The target was the PTS EIIA type-2 domain of the multiphosphoryl transfer protein from Haemophilus influenzae.

Target sequence, whose residues are cited without a prefix: LELSESNIHLNANAIDKQQAIEMAVSALVQAGNVENGYLQGMLARELQTSTFLGNGIAIPHGTLDTRLMVKKTGVQVFQFPQGIEWGEGNIAYVVIGIAARSDEHLSLLRQLTHVLSDEDTAAKLAKITDVAEFCAILMGE

Starting antibody Fv, whose residues are marked VH or VL and numbered sequentially along each chain: VH: QITLKESGPTLVKPTQTLTLTCTVSGFSSKFLEVNWIRQPPGKALEWLGVILVESDQEYNAAFMSRLTITKDNSKNQVVLTMNNMDPVDTATYYCARPNIDNKIEAFAYWGQGTLVTVSS VL: DIQMTQSPSSLSASVGDRVTITCKASQDIDDYLAWYQQKPGKAPKLLIYDATNRATGVPDRFSGSGYGTDFTFTISSLQPEDIATYFCQQDYSLPFTFGQGTKLEIK

A model of the two together, with the target as the first chain:
Amino acid sequence: LELSESNIHLNANAIDKQQAIEMAVSALVQAGNVENGYLQGMLARELQTSTFLGNGIAIPHGTLDTRLMVKKTGVQVFQFPQGIEWGEGNIAYVVIGIAARSDEHLSLLRQLTHVLSDEDTAAKLAKITDVAEFCAILMGE
Amino acid sequence: QITLKESGPTLVKPTQTLTLTCTVSGFSSKFLEVNWIRQPPGKALEWLGVILVESDQEYNAAFMSRLTITKDNSKNQVVLTMNNMDPVDTATYYCARPNIDNKIEAFAYWGQGTLVTVSS
Amino acid sequence: DIQMTQSPSSLSASVGDRVTITCKASQDIDDYLAWYQQKPGKAPKLLIYDATNRATGVPDRFSGSGYGTDFTFTISSLQPEDIATYFCQQDYSLPFTFGQGTKLEIK
């Protein structure tokens, strides 16, 4: 996983899950990770099952067939201090839009899970105001 | 301490659907990843598929037309469903997972295994 | 799919002997290789991960080496309780695949 401060968007706002997903895909397109059509894949995937991970974290990503639109594996991270309803009473404070090629998807999820499974760490990410500190924590440093 | 346990043992008839449940205990239930692996008698282990922490599945292409893996995070359970069973599917079925806390991607935790016999 | 080929398929050795089992991948898998021990009627037990690292609680007589396509598993001094079948497994890419196993017996 390669992550820089330009991939992290602190103190963001969205009115709902759909807008948060749109923001994540827009950032992924801008960074060169995915083709423009990826949005429909991410929305479709979310309808299949919620991408809420737990600990206030959601990890929206595309369907299996939209992995063909991934040019370069990467993530775009959004912190929503006010929280976004993610279904079934779950509230997401950190939304990580994921684009991964098929051969990198599992490894990426395991790296993120290692960091985000710690409740104290996830809670800290929801409140951090320093983007460099956020980046270091998410990278497992 | 993480433990995994498969339901069973199970006897099914050819063409019937197999359903196995893996119950995970002793660890954070929020980040549940479970792999299914089987071992036909006297043969090598075969990886069937995985349900990931975000509930996506990855399936072995050889089995994907017949497999569904689902999970219920509230019960720490993962369910394998395999349609159209055949006598060649007779095997011991295991659920297994990596050690995420220690960054070990190999299968550090295994259930005891459950025998599935497919015969008329 | 990445094929994992083990040698030998069976092996008989005396207590105290050095035992070596090899595993060859059909393509470069870096160090994404694990070794398991499986006793009759039991689930596999992870011994070695990332080609060379012993899992927690595994005696230091068990070791692994290799990178790329050729991997070696060694028991430095065979003990009676080491009777088992040993498997390699790649975790480099899906589907994860296993070697056919090496059955180890004590003379």
């Amino acid at each position: 996983l390669e992550l820089s401060e330009s991939n992290i968007h602190l103190n963001a706002n969205a009115i709902d899950k759909q807008q948060a997903i749109e923001m994540a895909v827009s950032a992924l397109v801008q960074a060169g990770n995915v083709e423009n059509g990826y949005l429909q894949g991410m929305l479709a995937r979310e309808l299949q099952t919620s991408t809420f991970l737990g600990n206030g974290i959601a990890i929206p990503h595309g369907t299996l067939d939209t992995r063909l639109m991934v040019k370069k594996t990467g993530v775009q991270v959004f912190q929503f201090p006010q929280g976004i309803e993610w279904g079934e009473g779950n509230i997401a404070y950190v939304v990580i839009g994921i684009a991964a090629r098929s051969d990198e998807h599992l490894s990426l999820l395991r790296q993120l899970t290692h960091v985000l499974s710690d409740e104290d760490t996830a809670a800290k990410l929801a409140k951090i105001t320093d983007v460099a500190e956020f980046c270091a924590i998410l990278m497992g440093e | 301490q993480i433990t995994l346990k498969e339901s069973g043992p199970t006897l099914v008839k050819p063409t019937q659907t197999l359903t196995l449940t893996c119950t995970v205990s002793g660890f954070s239930s929020k980040f549940l990843e479970v792999n299914w692996i089987r071992q036909p008698p006297g043969k090598a282990l075969e990886w069937l598929g995985v349900i990931l922490v975000e509930s996506d599945q990855e399936y072995n292409a050889a089995f994907m037309s017949r497999l569904t893996i689902t999970k219920d995070n509230s019960k720490n359970q993962v369910v394998l469903t395999m349609n159209n069973m055949d006598p060649v599917d007779t095997a011991t079925y295991y659920c297994a997972r990596p050690n995420i806390d220690n960054k070990i991607e190999a299968f550090a935790y295994w259930g005891q295994g459950t025998l599935v016999t497919v015969s008329s | 799919d990445i094929q994992m080929t083990q040698s030998p398929s069976s092996l008989s050795a005396s207590v105290g002997d050095r035992v070596t089992i090899t595993c060859k991948a059909s393509q470069d898998i870096d160090d994404y290789l694990a070794w398991y021990q499986q006793k009759p009627g039991k689930a596999p037990k992870l011994l070695i991960y990332d080609a060379t690292n012993r899992a927690t609680g595994v005696p230091d007589r068990f070791s692994g080496s290799g990178y790329g396509t050729d991997f070696t598993f060694t028991i430095s001094s065979l003990q009676p309780e080491d009777i088992a079948t040993y498997f390699c497994q790649q975790d480099y890419s899906l589907p994860f695949t296993f070697g056919q196993g090496t059955k180890l017996e004590i003379k």

All structures and binding outcomes here were predicted by computation, and none was measured.

When VH I100M was introduced, the predicted complex was probably weaker than that of the starting design, which remained the reference. The CDR-H3 isoleucine had rested against T113 and H114, whereas methionine kept only the backbone hydrogen bond to H114. Neighbouring contacts also shifted, leaving the cause uncertain.

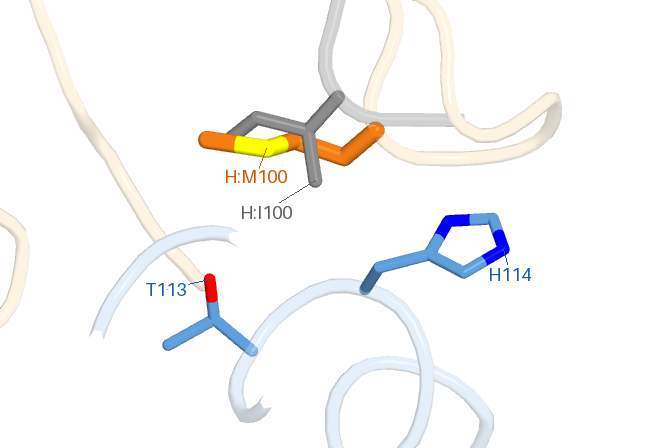
VH I100M near T113 and H114, with the old side chain gray, the new one orange and target residues blue. Each close-up shows one of several predicted models, with close polar atoms joined by dashes; some don't hold up in repeat predictions, and the text doesn't count them.

After VH K30G/S55G, the modelled complex held about as well as before. Glycine removed the hydrogen bond to N55 and the salt bridge to E119 made by VH K30 in CDR-H1, while VH S55 in CDR-H2 had only grazed R45 and T49. Neither side chain seemed essential.

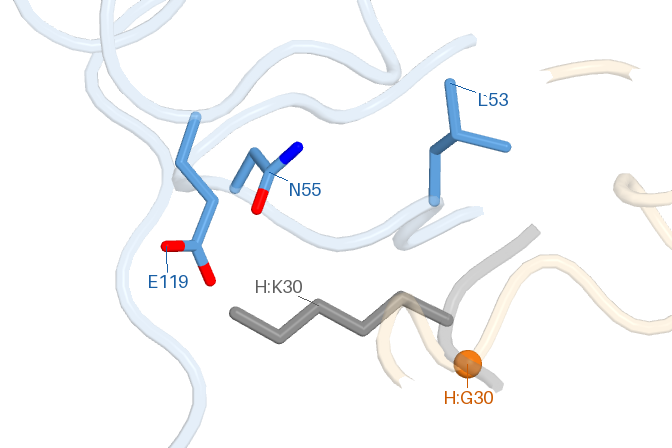
VH K30G with L53, N55 and E119.

Per the model, VH K30G alone left affinity essentially unaltered, and the reference stood. The same two polar links disappeared, suggesting that they were worth little, as is common where water competes for such groups.

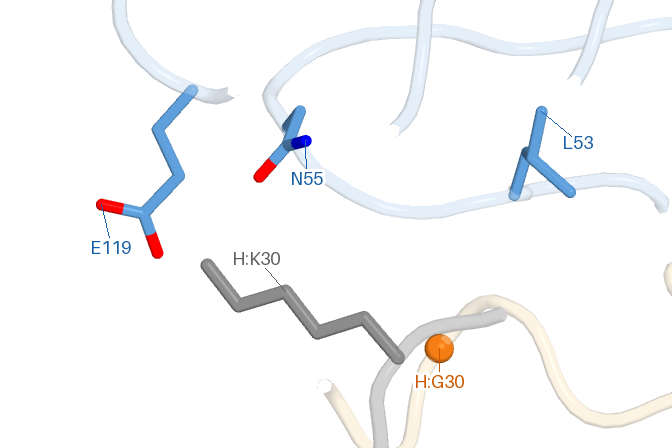
The single change VH K30G beside L53, N55 and E119.

The verdict on VH K30S/F31S/L52F was greatly reduced predicted binding. VH F31 had spread across L53, N55, T113, L116 and S117, and VH L52 had sat against the helical residues L106 and L109. The mutant could not be placed reliably. Losing one aromatic ring or crowding the helix with another might each have been responsible.

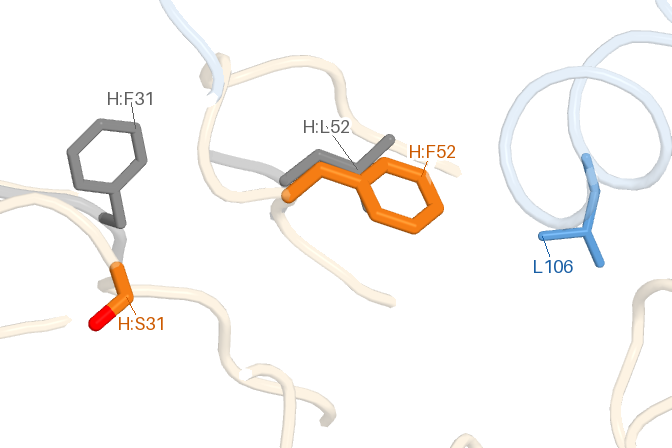
VH F31S and L52F near L106, with the old binder laid onto the new pose.

With VH N35Q/L52H/S55M, computed binding came out far weaker than for the reference, again without a trustworthy pose. VH N35 had only skimmed R110, and VH S55 was similarly peripheral. A polar histidine facing L106 and L109 was a plausible liability, but the three changes were not separated.

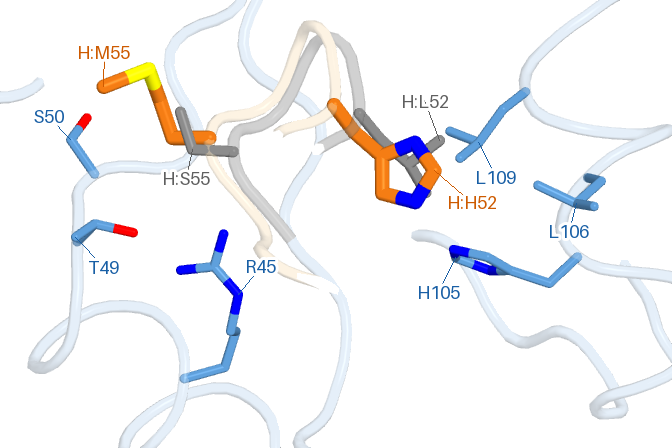
VH L52H and S55M with R45, T49, H105, L106 and L109.

When VH L52M/S55E/K103T was introduced, the predicted complex was tighter, and this mutant became the reference. Methionine preserved the packing against L106 and L109 and also reached H105, perhaps because a flexible, unbranched chain could follow the helix surface. VH E55 found no lasting partner, and VH T103 only brushed H114, where the lysine had packed. No one change could be given the credit.

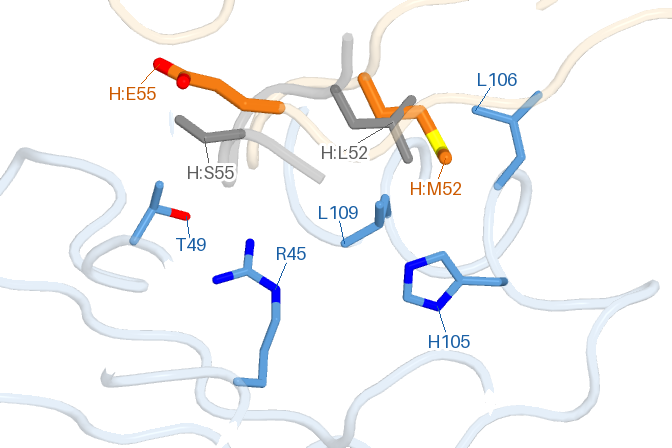
VH L52M and S55E with R45, T49, H105, L106 and L109.

Owing to VH D101K/E105D, the modelled complex strengthened slightly, and both CDR-H3 changes were carried forward. VH K101 made a backbone hydrogen bond to H114, which the aspartate had only grazed in the reference. VH D105 exchanged the glutamate's packing against R110 for a backbone hydrogen bond. The loop may simply have settled better along the helix.

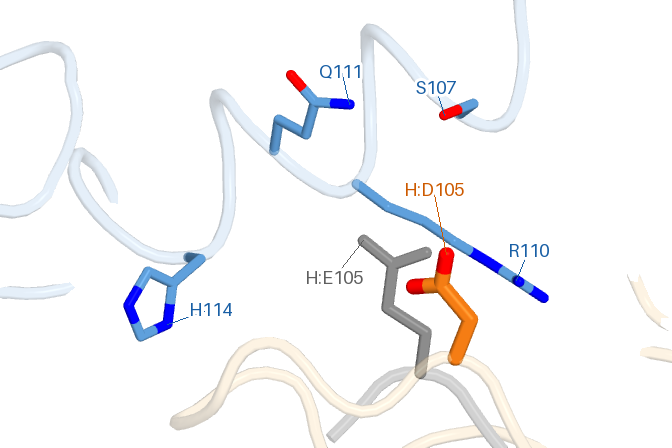
VH E105D among S107, R110, Q111 and H114.

According to the model, VH P98N made little difference to affinity, so proline stayed. Asparagine lay against R110 just as proline had, suggesting that another compact, neutral residue could serve at this CDR-H3 position.

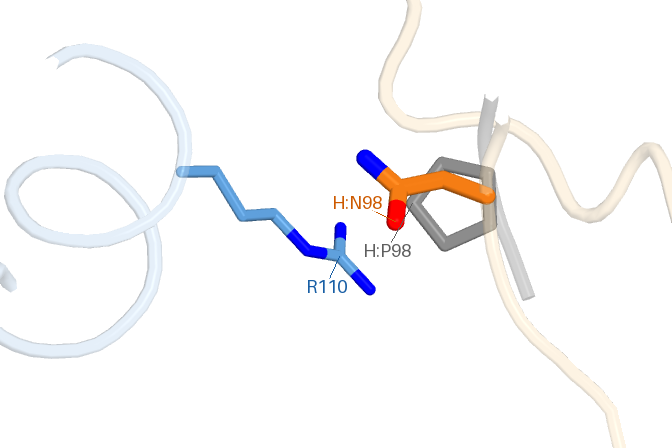
VH P98N beside R110.

For VH K30E, the predicted verdict was reduced binding. The lysine by now made only glancing contact with L53, and glutamate merely skirted L53 and G54, so direct contacts did not explain the loss. Since glycine had been tolerated, repulsion from nearby E119 was one possibility.

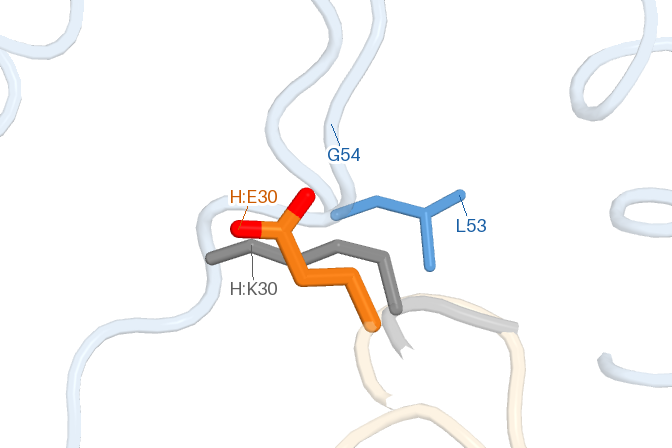
VH K30E next to L53 and G54.

With VH M52L/E55S, which restored two starting residues, computed binding came out weaker than for the reference. Leucine held L106 and L109 but gave up H105, serine lightly touched R45 and T49, and VL F96 came away from L106. This supported keeping VH M52 and VH E55 as a pair, with the contacts pointing tentatively to methionine.

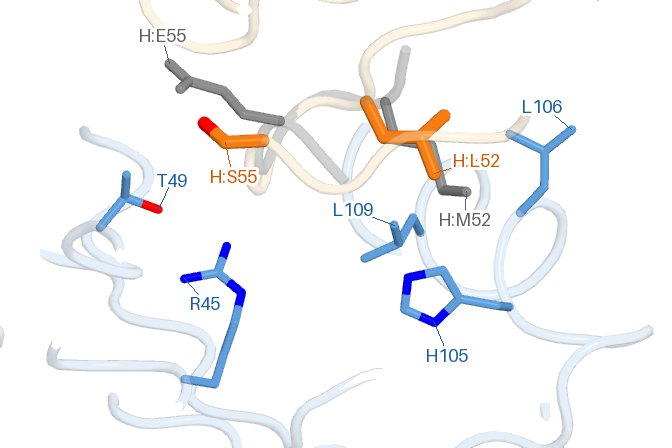
VH M52L and E55S with R45, T49, H105, L106 and L109.

When VH I100H was introduced, the predicted complex was about as tight as the reference, which was retained. Histidine traded the isoleucine's packing against T113 for a backbone hydrogen bond to H114. That packing therefore seemed dispensable, and its loss was unlikely to be the whole explanation for VH I100M.

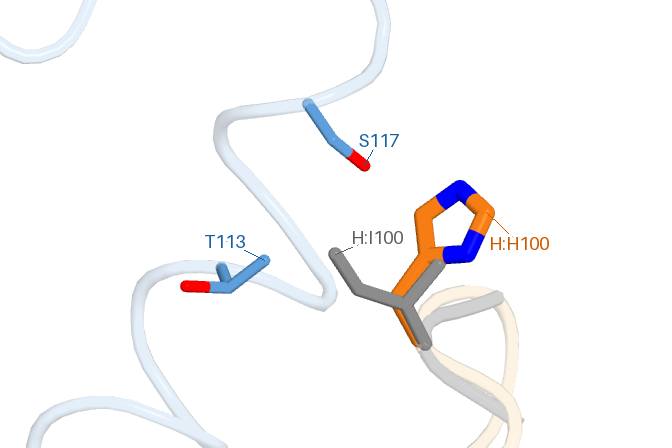
VH I100H near T113 and S117.

Owing to VH P98L, the modelled complex weakened sharply. Proline had nestled against R110, but the mutant gave no dependable pose to inspect. Given the tolerance for asparagine, leucine's hydrophobic bulk seemed a likelier problem than the loss of proline's rigidity.

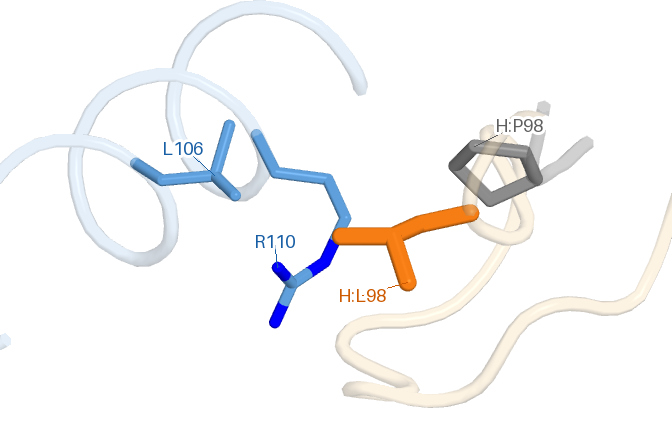
VH P98L with L106 and R110.

Per the model, VH D56T/D105P lowered affinity. VH D56 in CDR-H2 had formed salt bridges with R45 and R67 and a hydrogen bond with H61, all of which faded to slight contacts with threonine. Proline meanwhile lost the backbone hydrogen bond from VH D105 to R110. Removing an acid between two arginines was presumably costly, although either change could have contributed.

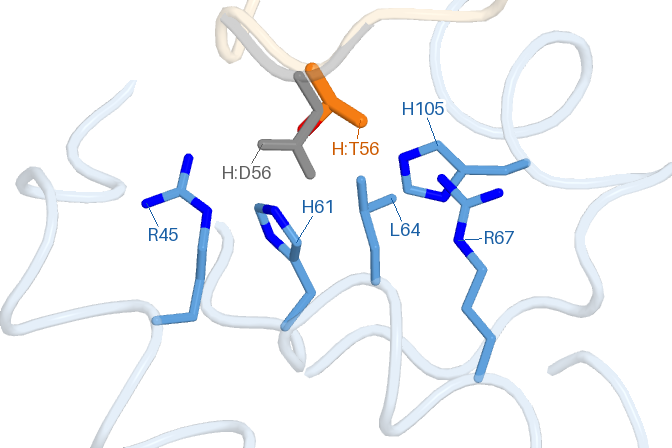
VH D56T among R45, H61, L64, R67 and H105.

The verdict on VH P98D was poorer predicted binding, even though aspartate replaced the packing against R110 with a salt bridge. Elsewhere, VH M52 lost H105 and L109, and VH E54 lost its hydrogen bond to H105. The new ion pair may have come at the expense of the CDR-H2 fit.

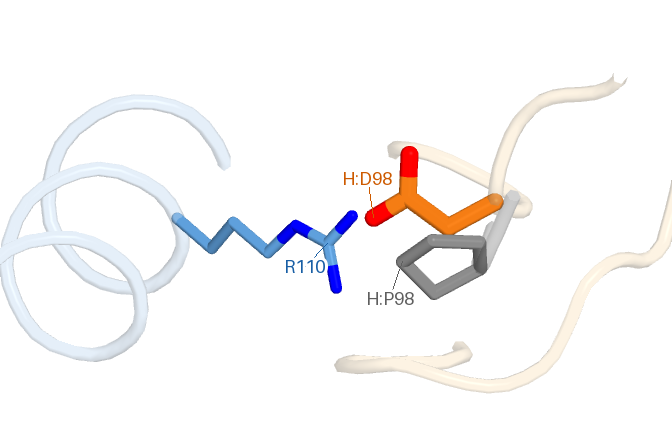
VH P98D beside R110.

With VH F31Y/E54Y, computed binding came out far weaker than for the reference. VH F31 had covered the patch bounded by L53 and L116. VH E54 had lain against I59, H61 and L109, with a hydrogen bond to H105 and a backbone hydrogen bond to R45. Either site might have been too snug for tyrosine, but no credible pose emerged to distinguish them.

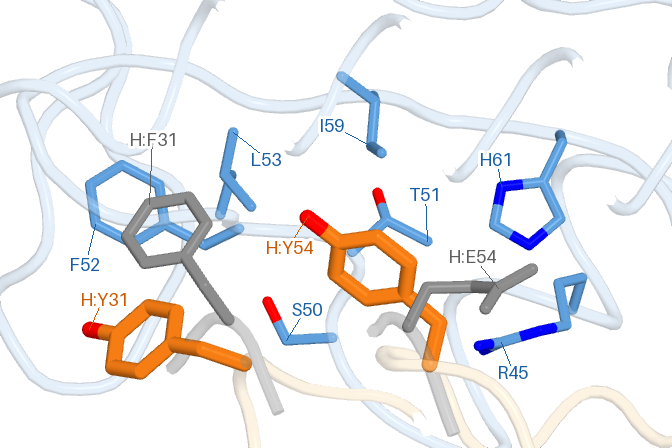
VH E54Y and F31Y with R45, T51, F52, L53, I59 and H61.

When VH T103K brought back the starting lysine, the predicted complex was tighter, giving a new reference. Both residues packed against H114 in this background, but with lysine VH D105 gained a hydrogen bond to H114 and VH V53 reached L109. The benefit may thus have been indirect, and the earlier triple mutant had probably improved despite its threonine.

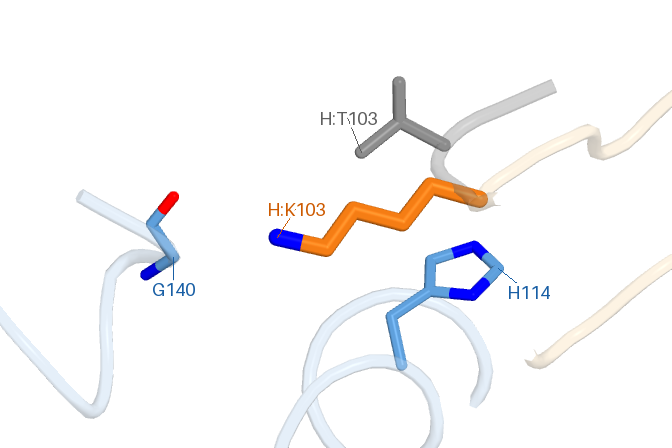
VH T103K with H114 and G140.

Owing to VH E54Y/I104W, the modelled complex weakened greatly. Tyrosine added packing and hydrogen bonds along the backbone of T51, F52 and L53, but surrendered the glutamate's contacts with H105 and L109. VH F31 also lost N55 and L116, and VH V53 lost L53. Tryptophan found no stable contact where VH I104 had grazed H114. The tyrosine may have displaced its neighbours, though it was never tested alone.

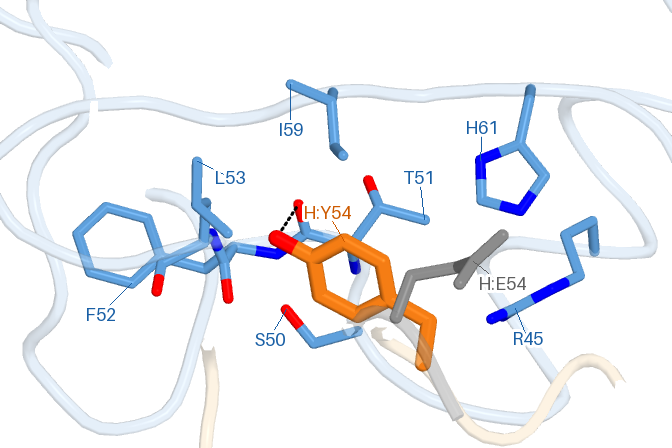
VH E54Y among R45, T51, F52, L53, I59 and H61.

In the model, VH S29N did not appreciably alter affinity, and it was not adopted. The CDR-H1 serine had scarcely reached S117 and asparagine made no persistent contact, as would fit a position on the rim.

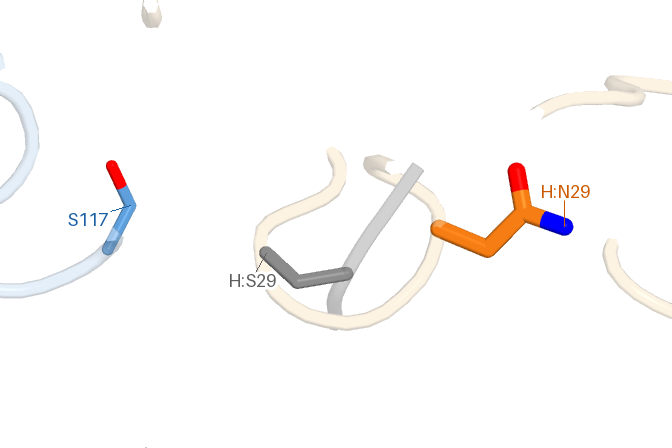
VH S29N near S117.

The verdict on VH E54D was improved predicted binding, and the change was kept. Aspartate retained the backbone hydrogen bond to R45, the hydrogen bond to H105 and the packing against H61 and L109. It let go of I59 but added a hydrogen bond to H61, so the shorter chain apparently placed its carboxylate better between the two histidines.

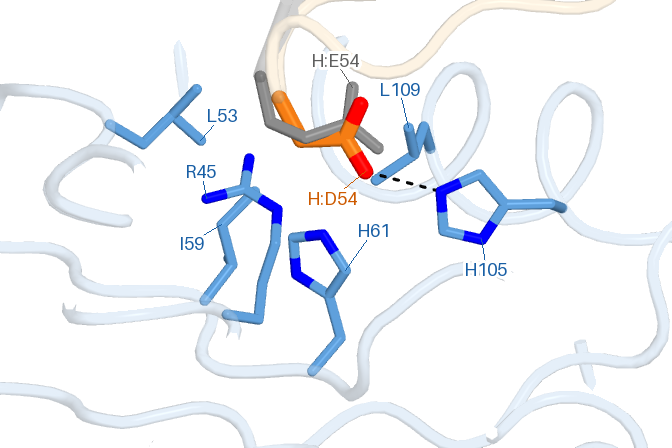
VH E54D with R45, L53, I59, H61, H105 and L109.

That mutant was the best design overall. It differed from the start by VH L52M/E54D/S55E/D101K/E105D and was predicted to bind far better, with a confidently modelled interface.

Final sequence: VH: QITLKESGPTLVKPTQTLTLTCTVSGFSSKFLEVNWIRQPPGKALEWLGVIMVDEDQEYNAAFMSRLTITKDNSKNQVVLTMNNMDPVDTATYYCARPNIKNKIDAFAYWGQGTLVTVSS VL: DIQMTQSPSSLSASVGDRVTITCKASQDIDDYLAWYQQKPGKAPKLLIYDATNRATGVPDRFSGSGYGTDFTFTISSLQPEDIATYFCQQDYSLPFTFGQGTKLEIK

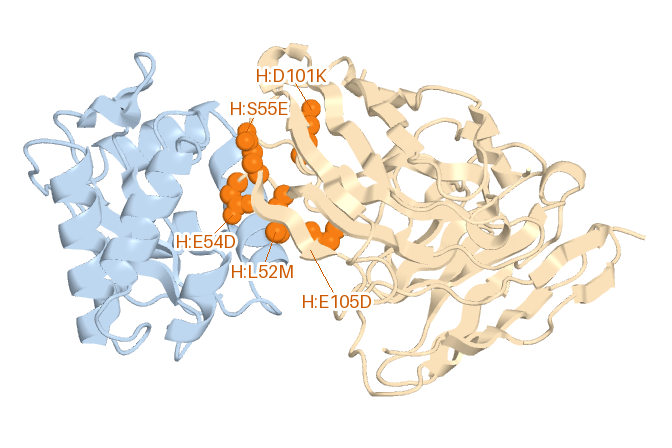
The whole final complex, with the target pale blue, the binder pale orange and side chains that differ from the start as orange spheres.

The predictions favored a binder that combined hydrophobic packing with well-placed acids, mostly from VH. The packing came from phenylalanine at VH 31 over L53, T113 and L116, methionine at VH 52 along H105, L106 and L109, and supporting contacts from VH V53 and VL F96. The methionine's advantage was seen only alongside VH E55. The preferred acids were a short aspartate at VH 54 between H61 and H105, VH D56 facing R45 and R67, and the unvaried VH E33 and VH E58 opposite R110 and R67, respectively. In CDR-H3, the model favored a compact, neutral residue at VH 98, lysine at VH 103 against H114 and, slightly, VH K101 paired with VH D105.

The changes to avoid, by these predictions, were leucine or aspartate at VH 98 and glutamate at VH 30. Combinations that replaced VH F31 or VH D56, or put aromatic rings at VH 52 or VH 54, also fared poorly. An added salt bridge or extra contacts brought no predicted benefit in the mutants where the hold of CDR-H2 on H105 and L109 loosened at the same time.